Scientist: What is the target?

Colleague: An acyl carrier protein from Eubacteriales, or possibly one domain of it. The site combines parts of helices with neighbouring loops, and mixes hydrophobic side chains, charges and exposed backbone.

Scientist: The target's sequence is: MEEKNIEFHRDRVYDTLKNIFMQRFSIDIVQQEGKFLDKHLLGWDIGLSARDLLYLYFDIEKEFGVTIPEDDIAEGKFTTFNNIVEMLCNIFEKSSKEAV

The starting binder, a nanobody, is: EVQLQASGGGLVQAGGSLRLSCAASGRTSDLGVMAWFRQAPGKEREFVTAINLRGGLTSYTDSVKGRFTISRDNAKNTVYLEMNSLKPEDTAVYYCATDRLGGGLSGRPVEEYDYWGQGTQVTVSS

Predicted structure:
């Protein structure tokens, strides 16, 4: 796997997560010049429910082929679109470097 | 309580445009979401679009993306559905619906909306 590129992985994570929101919730989450990307998903501006986040969690694990660490959930990384992107990028970066 | 009045329907040729309105009255200050559903003859009521009334986040079913635009005027307690490039498949009775709280923007089932307007007919002729 000599072709790993952190920018490619970030762009792919971003686009895949955007598509999950469109498929699951019918929401283009990047609308209005990204106004919602740092809003809490459970907050009034977005208004997802706890059940919605559970669906999102399973969709993410399925589409990305990852297991989200319990510590990342406990540290509040599963709260905004941008936080989830960062969480996933760190998971992928950690996986690629653990070959040492 | 809340009452919703949907209006603006009519007959239009394919490729045409219509603008629907949904005016809310009564206790409206804590409404969180406004949605449009539609029901064609012999079919179940289906989600079309919704808007979060606080932050303005919108959602659209795939078949209307790029053709329909939902917007709001909170001062008038009214949302609008601008429908462009209309197709015969868009023929249906259009209903607006609302719920208190800020949730429910996803394509949620009809049971999750507490208040419904009477429908307005949209007919798109070929």
């Amino acid at each position: 796997m000599e072709e790993k590129n952190i920018e490619f992985h970030r762009d792919r994570v971003y686009d895949t997560l955007k598509n999950i929101f469109m498929q699951r919730f019918s929401i283009d989450i990047v609308q209005q010049e990204g106004k919602f990307l740092d809003k809490h998903l459970l907050g009034w501006d977005i208004g997802l429910s706890a059940r919605d986040l559970l669906y999102l969690y399973f969709d993410i694990e399925k589409e990305f082929g990852v297991t989200i660490p319990e510590d990342d959930i406990a540290e509040g990384k599963f709260t905004t679109f941008n936080n989830i992107v960062e969480m996933l990028c760190n998971i992928f970066e950690k996986s690629s470097k653990e070959a040492v | 309580e809340v009452q919703l009045q949907a209006s603006g329907g009519g007959l239009v040729q394919a490729g045409g445009s219509l603008r629907l309105s949904c005016a809310a009255s009564g206790r409206t200050s804590d409404l969180g979401v406004m949605a449009w559903f539609r029901q064609a003859p012999g079919k179940e009521r289906e989600f079309v679009t919704a808007i979060n009334l606080r932050g303005g986040l919108t959602s659209y079913t795939d078949s209307v993306k790029g053709r329909f635009t939902i917007s709001r005027d909170n001062a008038k307690n009214t949302v609008y559905l601008e429908m462009n490039s209309l197709k015969p498949e868009d023929t249906a009775v259009y209903y607006c619906a609302t719920d208190r709280l800020g949730g429910g923007l996803s394509g949620r089932p009809v049971e999750e909306y507490d208040y419904w307007g009477q429908g307005t007919q949209v007919t798109v002729s070929s």

Numbering runs sequentially along each chain rather than by an antibody scheme. How do they meet?

Colleague: Every structure and binding outcome here comes from computation, not from measurement. The binder's CDR2 loop lies against the target's Ser26, Ile27, Gln31, Gln32, Lys35, Phe36, Trp44 and Ile46, while CDR3 reaches its Phe25, Gly47 and Asp52. Each mutant is made from the best design so far, the incumbent, and compared with it.

Scientist: True or false: G107N, in CDR3, would cost the binder some predicted binding.

Colleague: False; predicted binding is retained, and the starting design remains the incumbent. Gly107 grazes the target's Phe25, and asparagine only brushes its Arg24, Phe25 and Ser26, forming no hydrogen bond. The binder's Ser59 also slips off the target's Ile27.

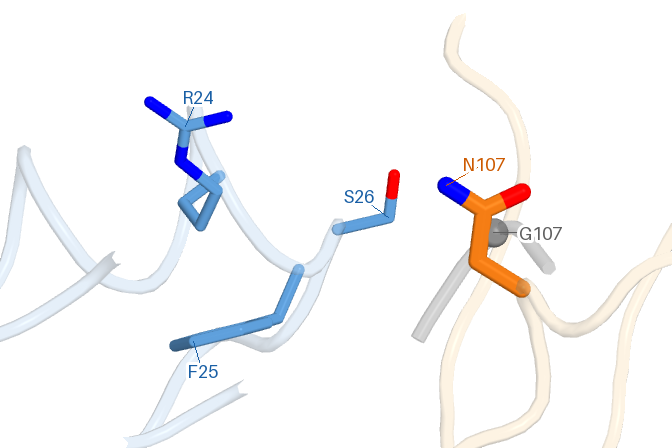
G107N beside the target's Arg24, Phe25 and Ser26, with the old residue gray, the new one orange and the target blue. Dashes in these pictures mark polar contacts in a single prediction; only those that persist from model to model count as bonds in the text.

Scientist: If L105Y were made in CDR3, would modelled binding suffer?

Colleague: No, it is predicted to improve, and this mutant becomes the incumbent. Leu105 hardly reaches the target's Ile27 and Ile46, whereas tyrosine rests against its Phe25, Leu48 and Asp52. A broad ring with a polar tip plausibly suits a hydrophobic patch edged by an acid, enough to outweigh the binder's Ser106 leaving Phe25.

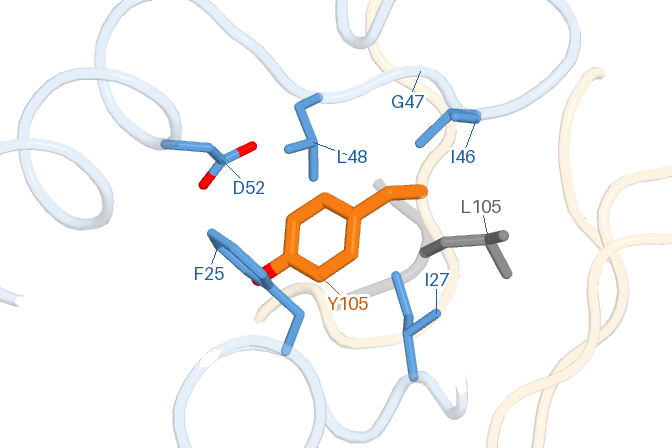
L105Y among the target's Phe25, Ile27, Leu48 and Asp52.

Scientist: Does predicted binding survive L57D, in CDR2, intact?

Colleague: No, it weakens greatly, and the mutation is dropped. Leu57 nestles among the target's Ile27, Gln31, Phe36 and Ile46; with aspartate, no reliable binding arrangement emerges. The likely cause is that a charge must shed water to enter this largely oily pocket and gets little in return.

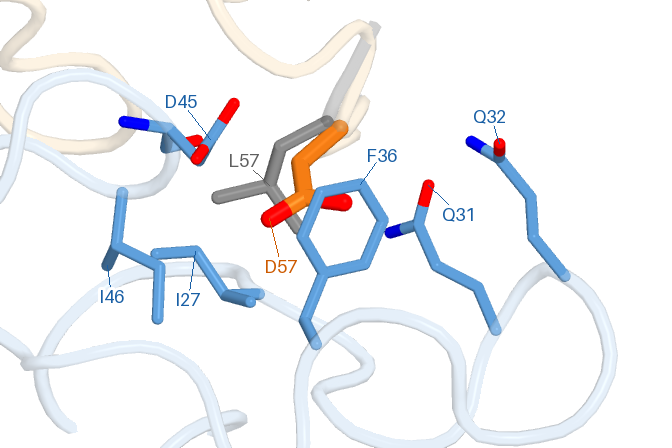
L57D laid onto the incumbent's pose, near the target's Ile27, Gln31, Phe36 and Ile46.

Scientist: What does G55S, also in CDR2, do to the computed strength of the complex?

Colleague: It strengthens it in the model, giving a new incumbent. Gly55 offers only a backbone hydrogen bond to the target's Lys35. Serine keeps that, fits against the target's Phe36 and Asp45, and hydrogen-bonds to the Asp45 backbone. It seems to fill a small gap while giving a backbone group a partner.

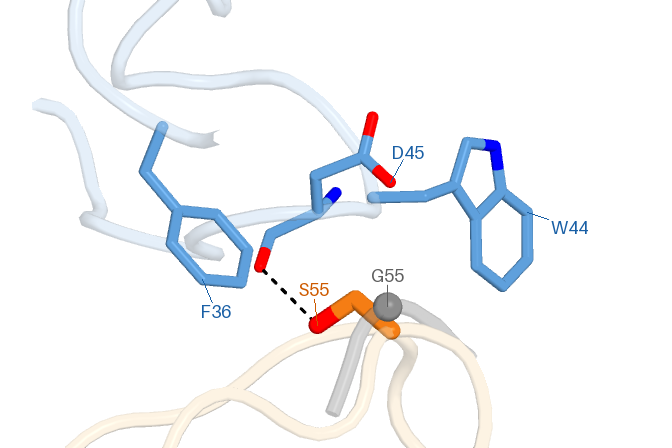
G55S next to the target's Phe36, Trp44 and Asp45.

Scientist: True or false: S59K, in CDR2, would cost some predicted binding.

Colleague: True, binding is predicted to fall, so serine stays. Ser59 sits against the target's Ser26. Lysine does too, adding contact with its Ile27 and a hydrogen bond to its Phe25 backbone. But the binder's Tyr105 loses its packing on the target's Phe25, Ile27 and Leu48, so the long side chain may gain its contacts at another residue's expense.

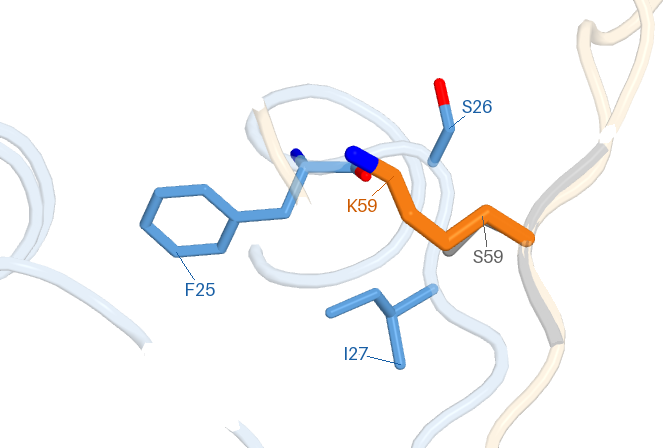
S59K alongside the target's Phe25, Ser26 and Ile27.

Scientist: If G104D were made in CDR3, would modelled binding suffer?

Colleague: Yes, it is expected to suffer, and the incumbent stands. In the incumbent, Gly104 hydrogen-bonds backbone to backbone with the target's Ile46. Aspartate gives that up and merely skims the target's Gly47, Ser49 and Arg51. With no salt bridge forming, its charge probably goes uncompensated.

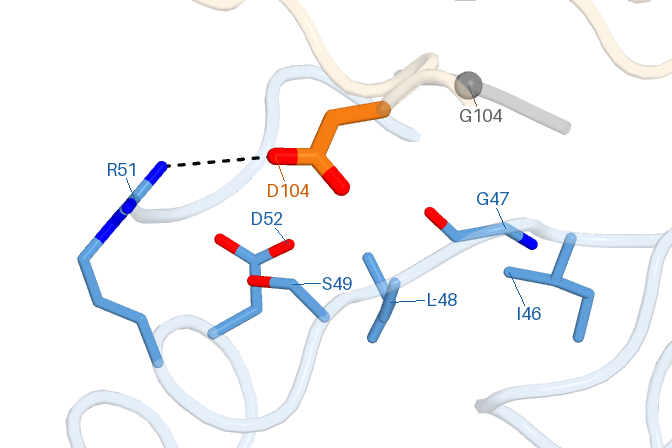
G104D near the target's Ile46, Gly47, Ser49 and Arg51.

Scientist: Does predicted binding survive R54N and S55K in CDR2, together with Y105W?

Colleague: No, it weakens sharply, and none is kept. Position 54 trades packing on the target's Trp44 for a hydrogen bond to its Asp45. Lys55 keeps serine's contacts except the bond to the Asp45 backbone. Trp105 still covers the target's Phe25, Ile27 and Leu48, but loses the packing and hydrogen bond that tyrosine now makes with its Asp52. Any of these could contribute.

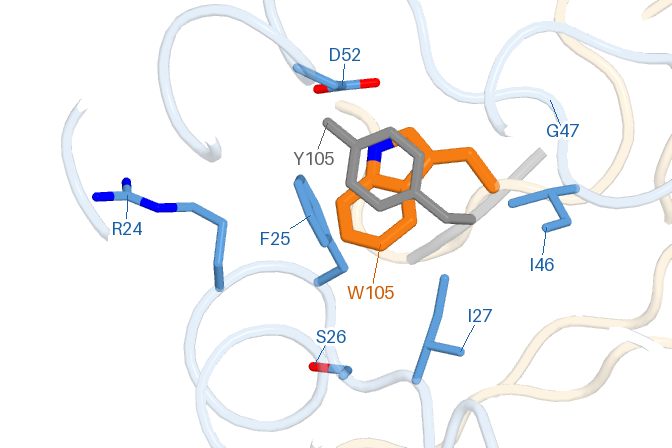
Y105W by the target's Phe25, Ile27 and Asp52.

Scientist: What do R54G, Y105S and the CDR3 mutation G102A do to the computed strength of the complex?

Colleague: Nothing notable is predicted, so the incumbent is unchanged. Gly54 lets go of the target's Trp44, while position 102 goes from grazing that ring to resting on it. Ser105 keeps only faint contact with the target's Phe25 and Ile27. Ala102 may stand in for the arginine, but the contacts don't explain why losing tyrosine is tolerated.

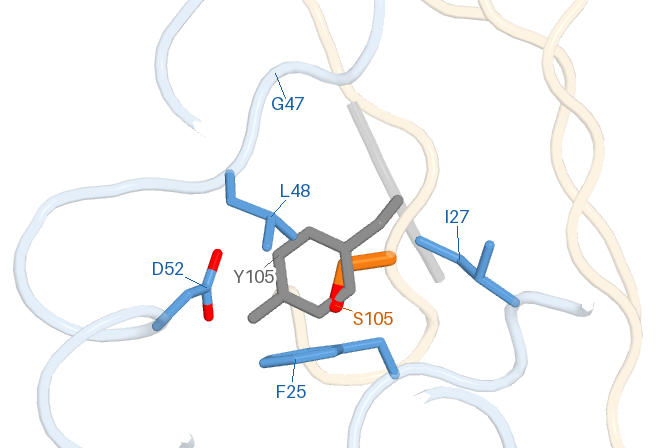
Y105S facing the target's Phe25, Ile27, Leu48 and Asp52.

Scientist: True or false: S55N would cost some predicted binding.

Colleague: True, and the predicted loss is large, so serine stays. Asparagine still touches the target's Phe36 and bonds to the Asp45 backbone, even adding a bond to that residue's side chain. However, its own backbone bond switches from the target's Lys35 to Gln32, and the binder's Leu57 comes off the target's Ile27. The bigger side chain may push the loop out of place.

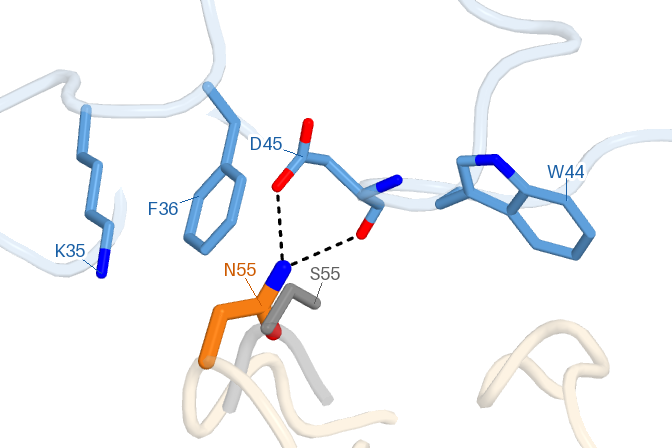
S55N among the target's Lys35, Phe36, Trp44 and Asp45.

Scientist: If G32A in CDR1 were combined with G104A and G107N, would modelled binding suffer?

Colleague: No, it is predicted to improve, and all three enter the incumbent. The binder's position 32 has no stable target contact before or after. Ala104 gives up the backbone bond to the target's Ile46, only brushing it and Ile27, but the binder's Gly103 now bonds backbone to backbone with the target's Gly47. Position 107, previously out of contact, bonds to the target's Arg24 backbone, while the binder's Leu57 leaves the target's Gln31. Replacing glycines may steady the loops, though no single mutation can take the credit.

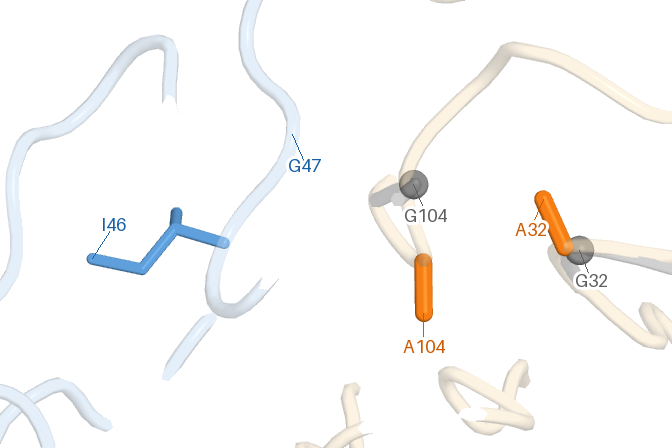
G104A and G32A, shown with the target's Ile46 and Gly47.

Scientist: Does predicted binding survive R54E, S55N and L57R intact?

Colleague: No, it drops steeply, and all are discarded. The original residues hold the target's Trp44, Lys35, Asp45 and the Ile27, Phe36 and Ile46 pocket; the mutant has no trustworthy pose to compare. A charge at 57 is again suspect, but S55N alone is already predicted to be very costly.

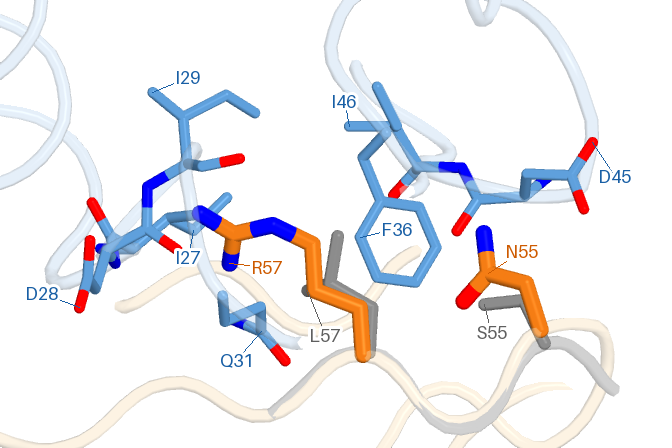
L57R and S55N laid onto the incumbent's pose, near the target's Ile27, Phe36, Asp45 and Ile46.

Scientist: What does S59R, with S106D and P109L in CDR3, do to the computed strength of the complex?

Colleague: It weakens it greatly in the model, so the incumbent stands. Arg59 keeps serine's packing on the target's Ser26 and Ile27 and adds a bond to its Phe25 backbone. Ser106 is by now hydrogen-bonded to the target's Phe25 and Ser26, and aspartate loses that whole network, perhaps because it has no hydroxyl to donate. Leu109 loses proline's slight touch on the target's Arg51.

The binder's Arg108 picks up the target's Arg24 and Phe25, but its Asn52, Ser55 and Gly103 lose contacts with the target's Asp45, Phe36 and Gly47, respectively. The damage is widespread and can't be pinned on one mutation.

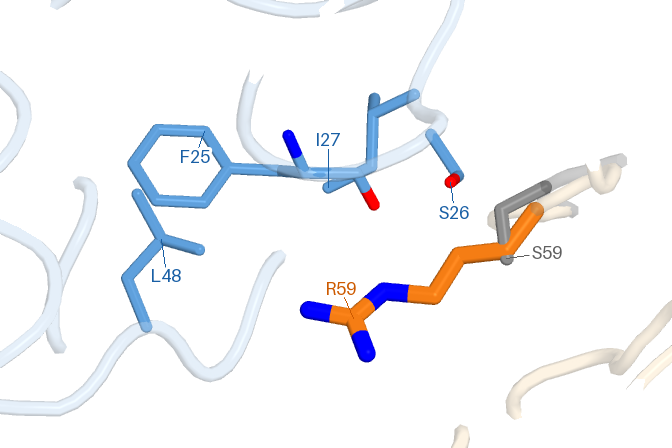
S59R beside the target's Phe25, Ser26, Ile27 and Leu48.

Scientist: True or false: S55N, L57M and T58N, all in CDR2, would cost some predicted binding.

Colleague: True, predicted binding declines, and none is carried forward. Asn55 again gains a bond to the target's Asp45 side chain and loses the one to its Lys35. Met57 preserves leucine's packing on the target's Ile27, Phe36 and Ile46, as another hydrophobic side chain might. Asn58 keeps threonine's backbone bond to the target's Gln31 but loses the side-chain one. The lost bonds are plausible causes, though their shares are unknown.

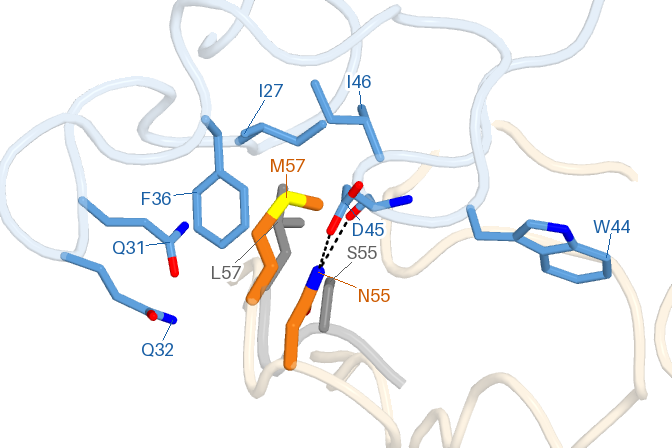
L57M and S55N with the target's Ile27, Phe36, Asp45 and Ile46.

Scientist: If Y105L were made, would modelled binding suffer?

Colleague: Yes, the predicted loss is large, and tyrosine stays. Leucine only skims the target's Phe25 and Ser26, giving up the packing on its Phe25, Ile27, Leu48 and Asp52 and the hydrogen bond to Asp52. The binder's Ser106 and Asn107 also lose bonds to the target's Ser26 and Arg24. Tyrosine may help seat this stretch of CDR3, although the mutant containing Y105S shows that its importance can depend on the surrounding sequence.

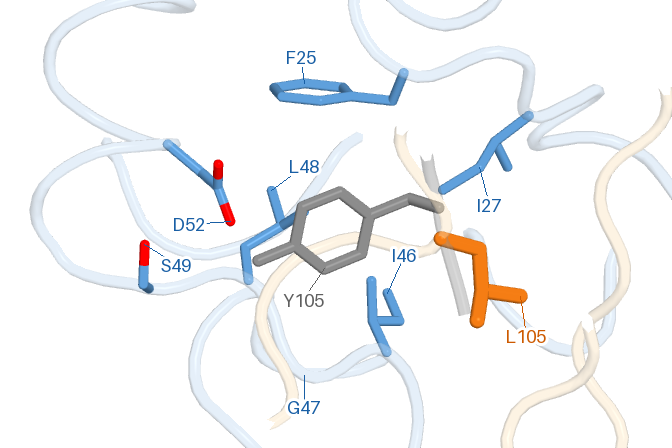
Y105L opposite the target's Phe25, Ile27, Leu48 and Asp52.

Scientist: Does predicted binding survive E112D, in CDR3, intact?

Colleague: Yes, it is computed to be about the same, and the incumbent stays. Glu112 hardly touches the target's Arg51, while aspartate forms a salt bridge with it. Such a pair at an interface's edge competes with water, which may be why it adds nothing evident.

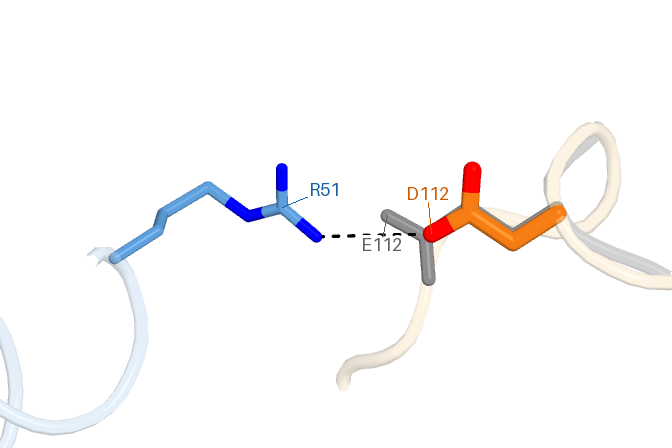
E112D next to the target's Arg51.

Scientist: What does R54Y do to the computed strength of the complex?

Colleague: Nothing notable is predicted, so arginine remains. Both side chains lie on the target's Trp44, and tyrosine also reaches its Asp45. Meanwhile, the binder's Asn107 swaps its bond to the target's Arg24 for packing on Phe25. Either flat group seems an acceptable neighbour for the tryptophan.

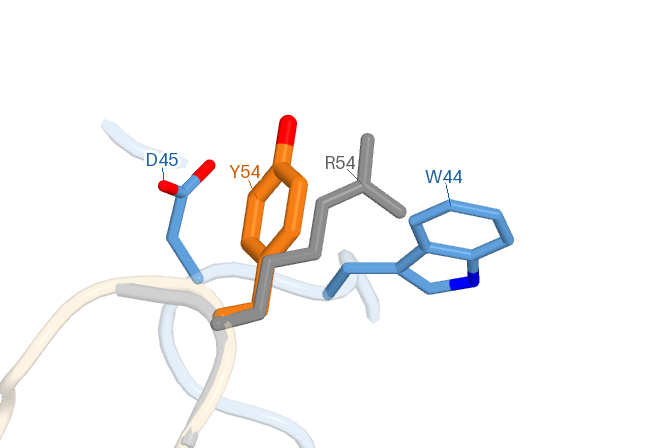
R54Y against the target's Trp44 and Asp45.

Scientist: Which design comes out best overall?

Colleague: The one carrying G32A, G55S, G104A, L105Y and G107N. It is predicted to bind far better than the start, with a confidently modelled interface.

Its sequence is: EVQLQASGGGLVQAGGSLRLSCAASGRTSDLAVMAWFRQAPGKEREFVTAINLRSGLTSYTDSVKGRFTISRDNAKNTVYLEMNSLKPEDTAVYYCATDRLGGAYSNRPVEEYDYWGQGTQVTVSS

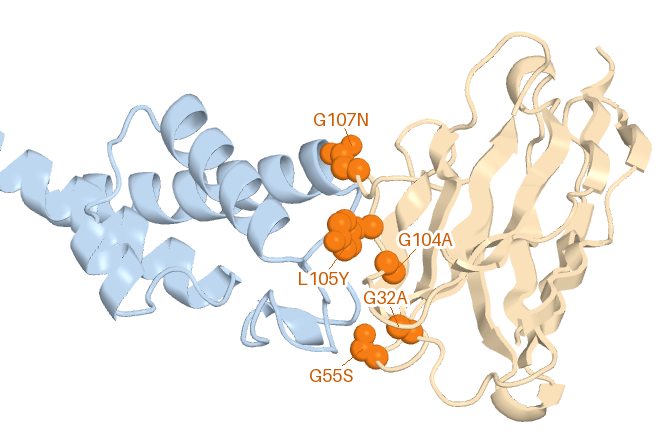
The whole final complex, with the target pale blue, the binder pale orange and the side chains that differ from the start as orange spheres.

Scientist: So what does this target want from a binder?

Colleague: In CDR2, the predictions favor a hydrophobic side chain at 57, with leucine the best supported, in the pocket of the target's Ile27, Phe36 and Ile46. They favor a small hydroxyl at 55, serine, for the target's Asp45 backbone. Around these, the binder's Asn52, Gly56, Thr58 and framework Tyr60 supply hydrogen bonds, mostly to target backbone.

In CDR3, they favor tyrosine at 105, spanning the target's Phe25, Ile27 and Leu48 and bonding to its Asp52. The binder's Gly103, Ser106 and Asn107 add bonds to the target's backbone. Positions 54 and 112 look more forgiving.

They disfavor charge at 57, larger side chains than serine at 55, long basic ones at 59, aspartate at 104 and leucine at 105. Above all, they favor mutations that fit without displacing the contacts other residues already make.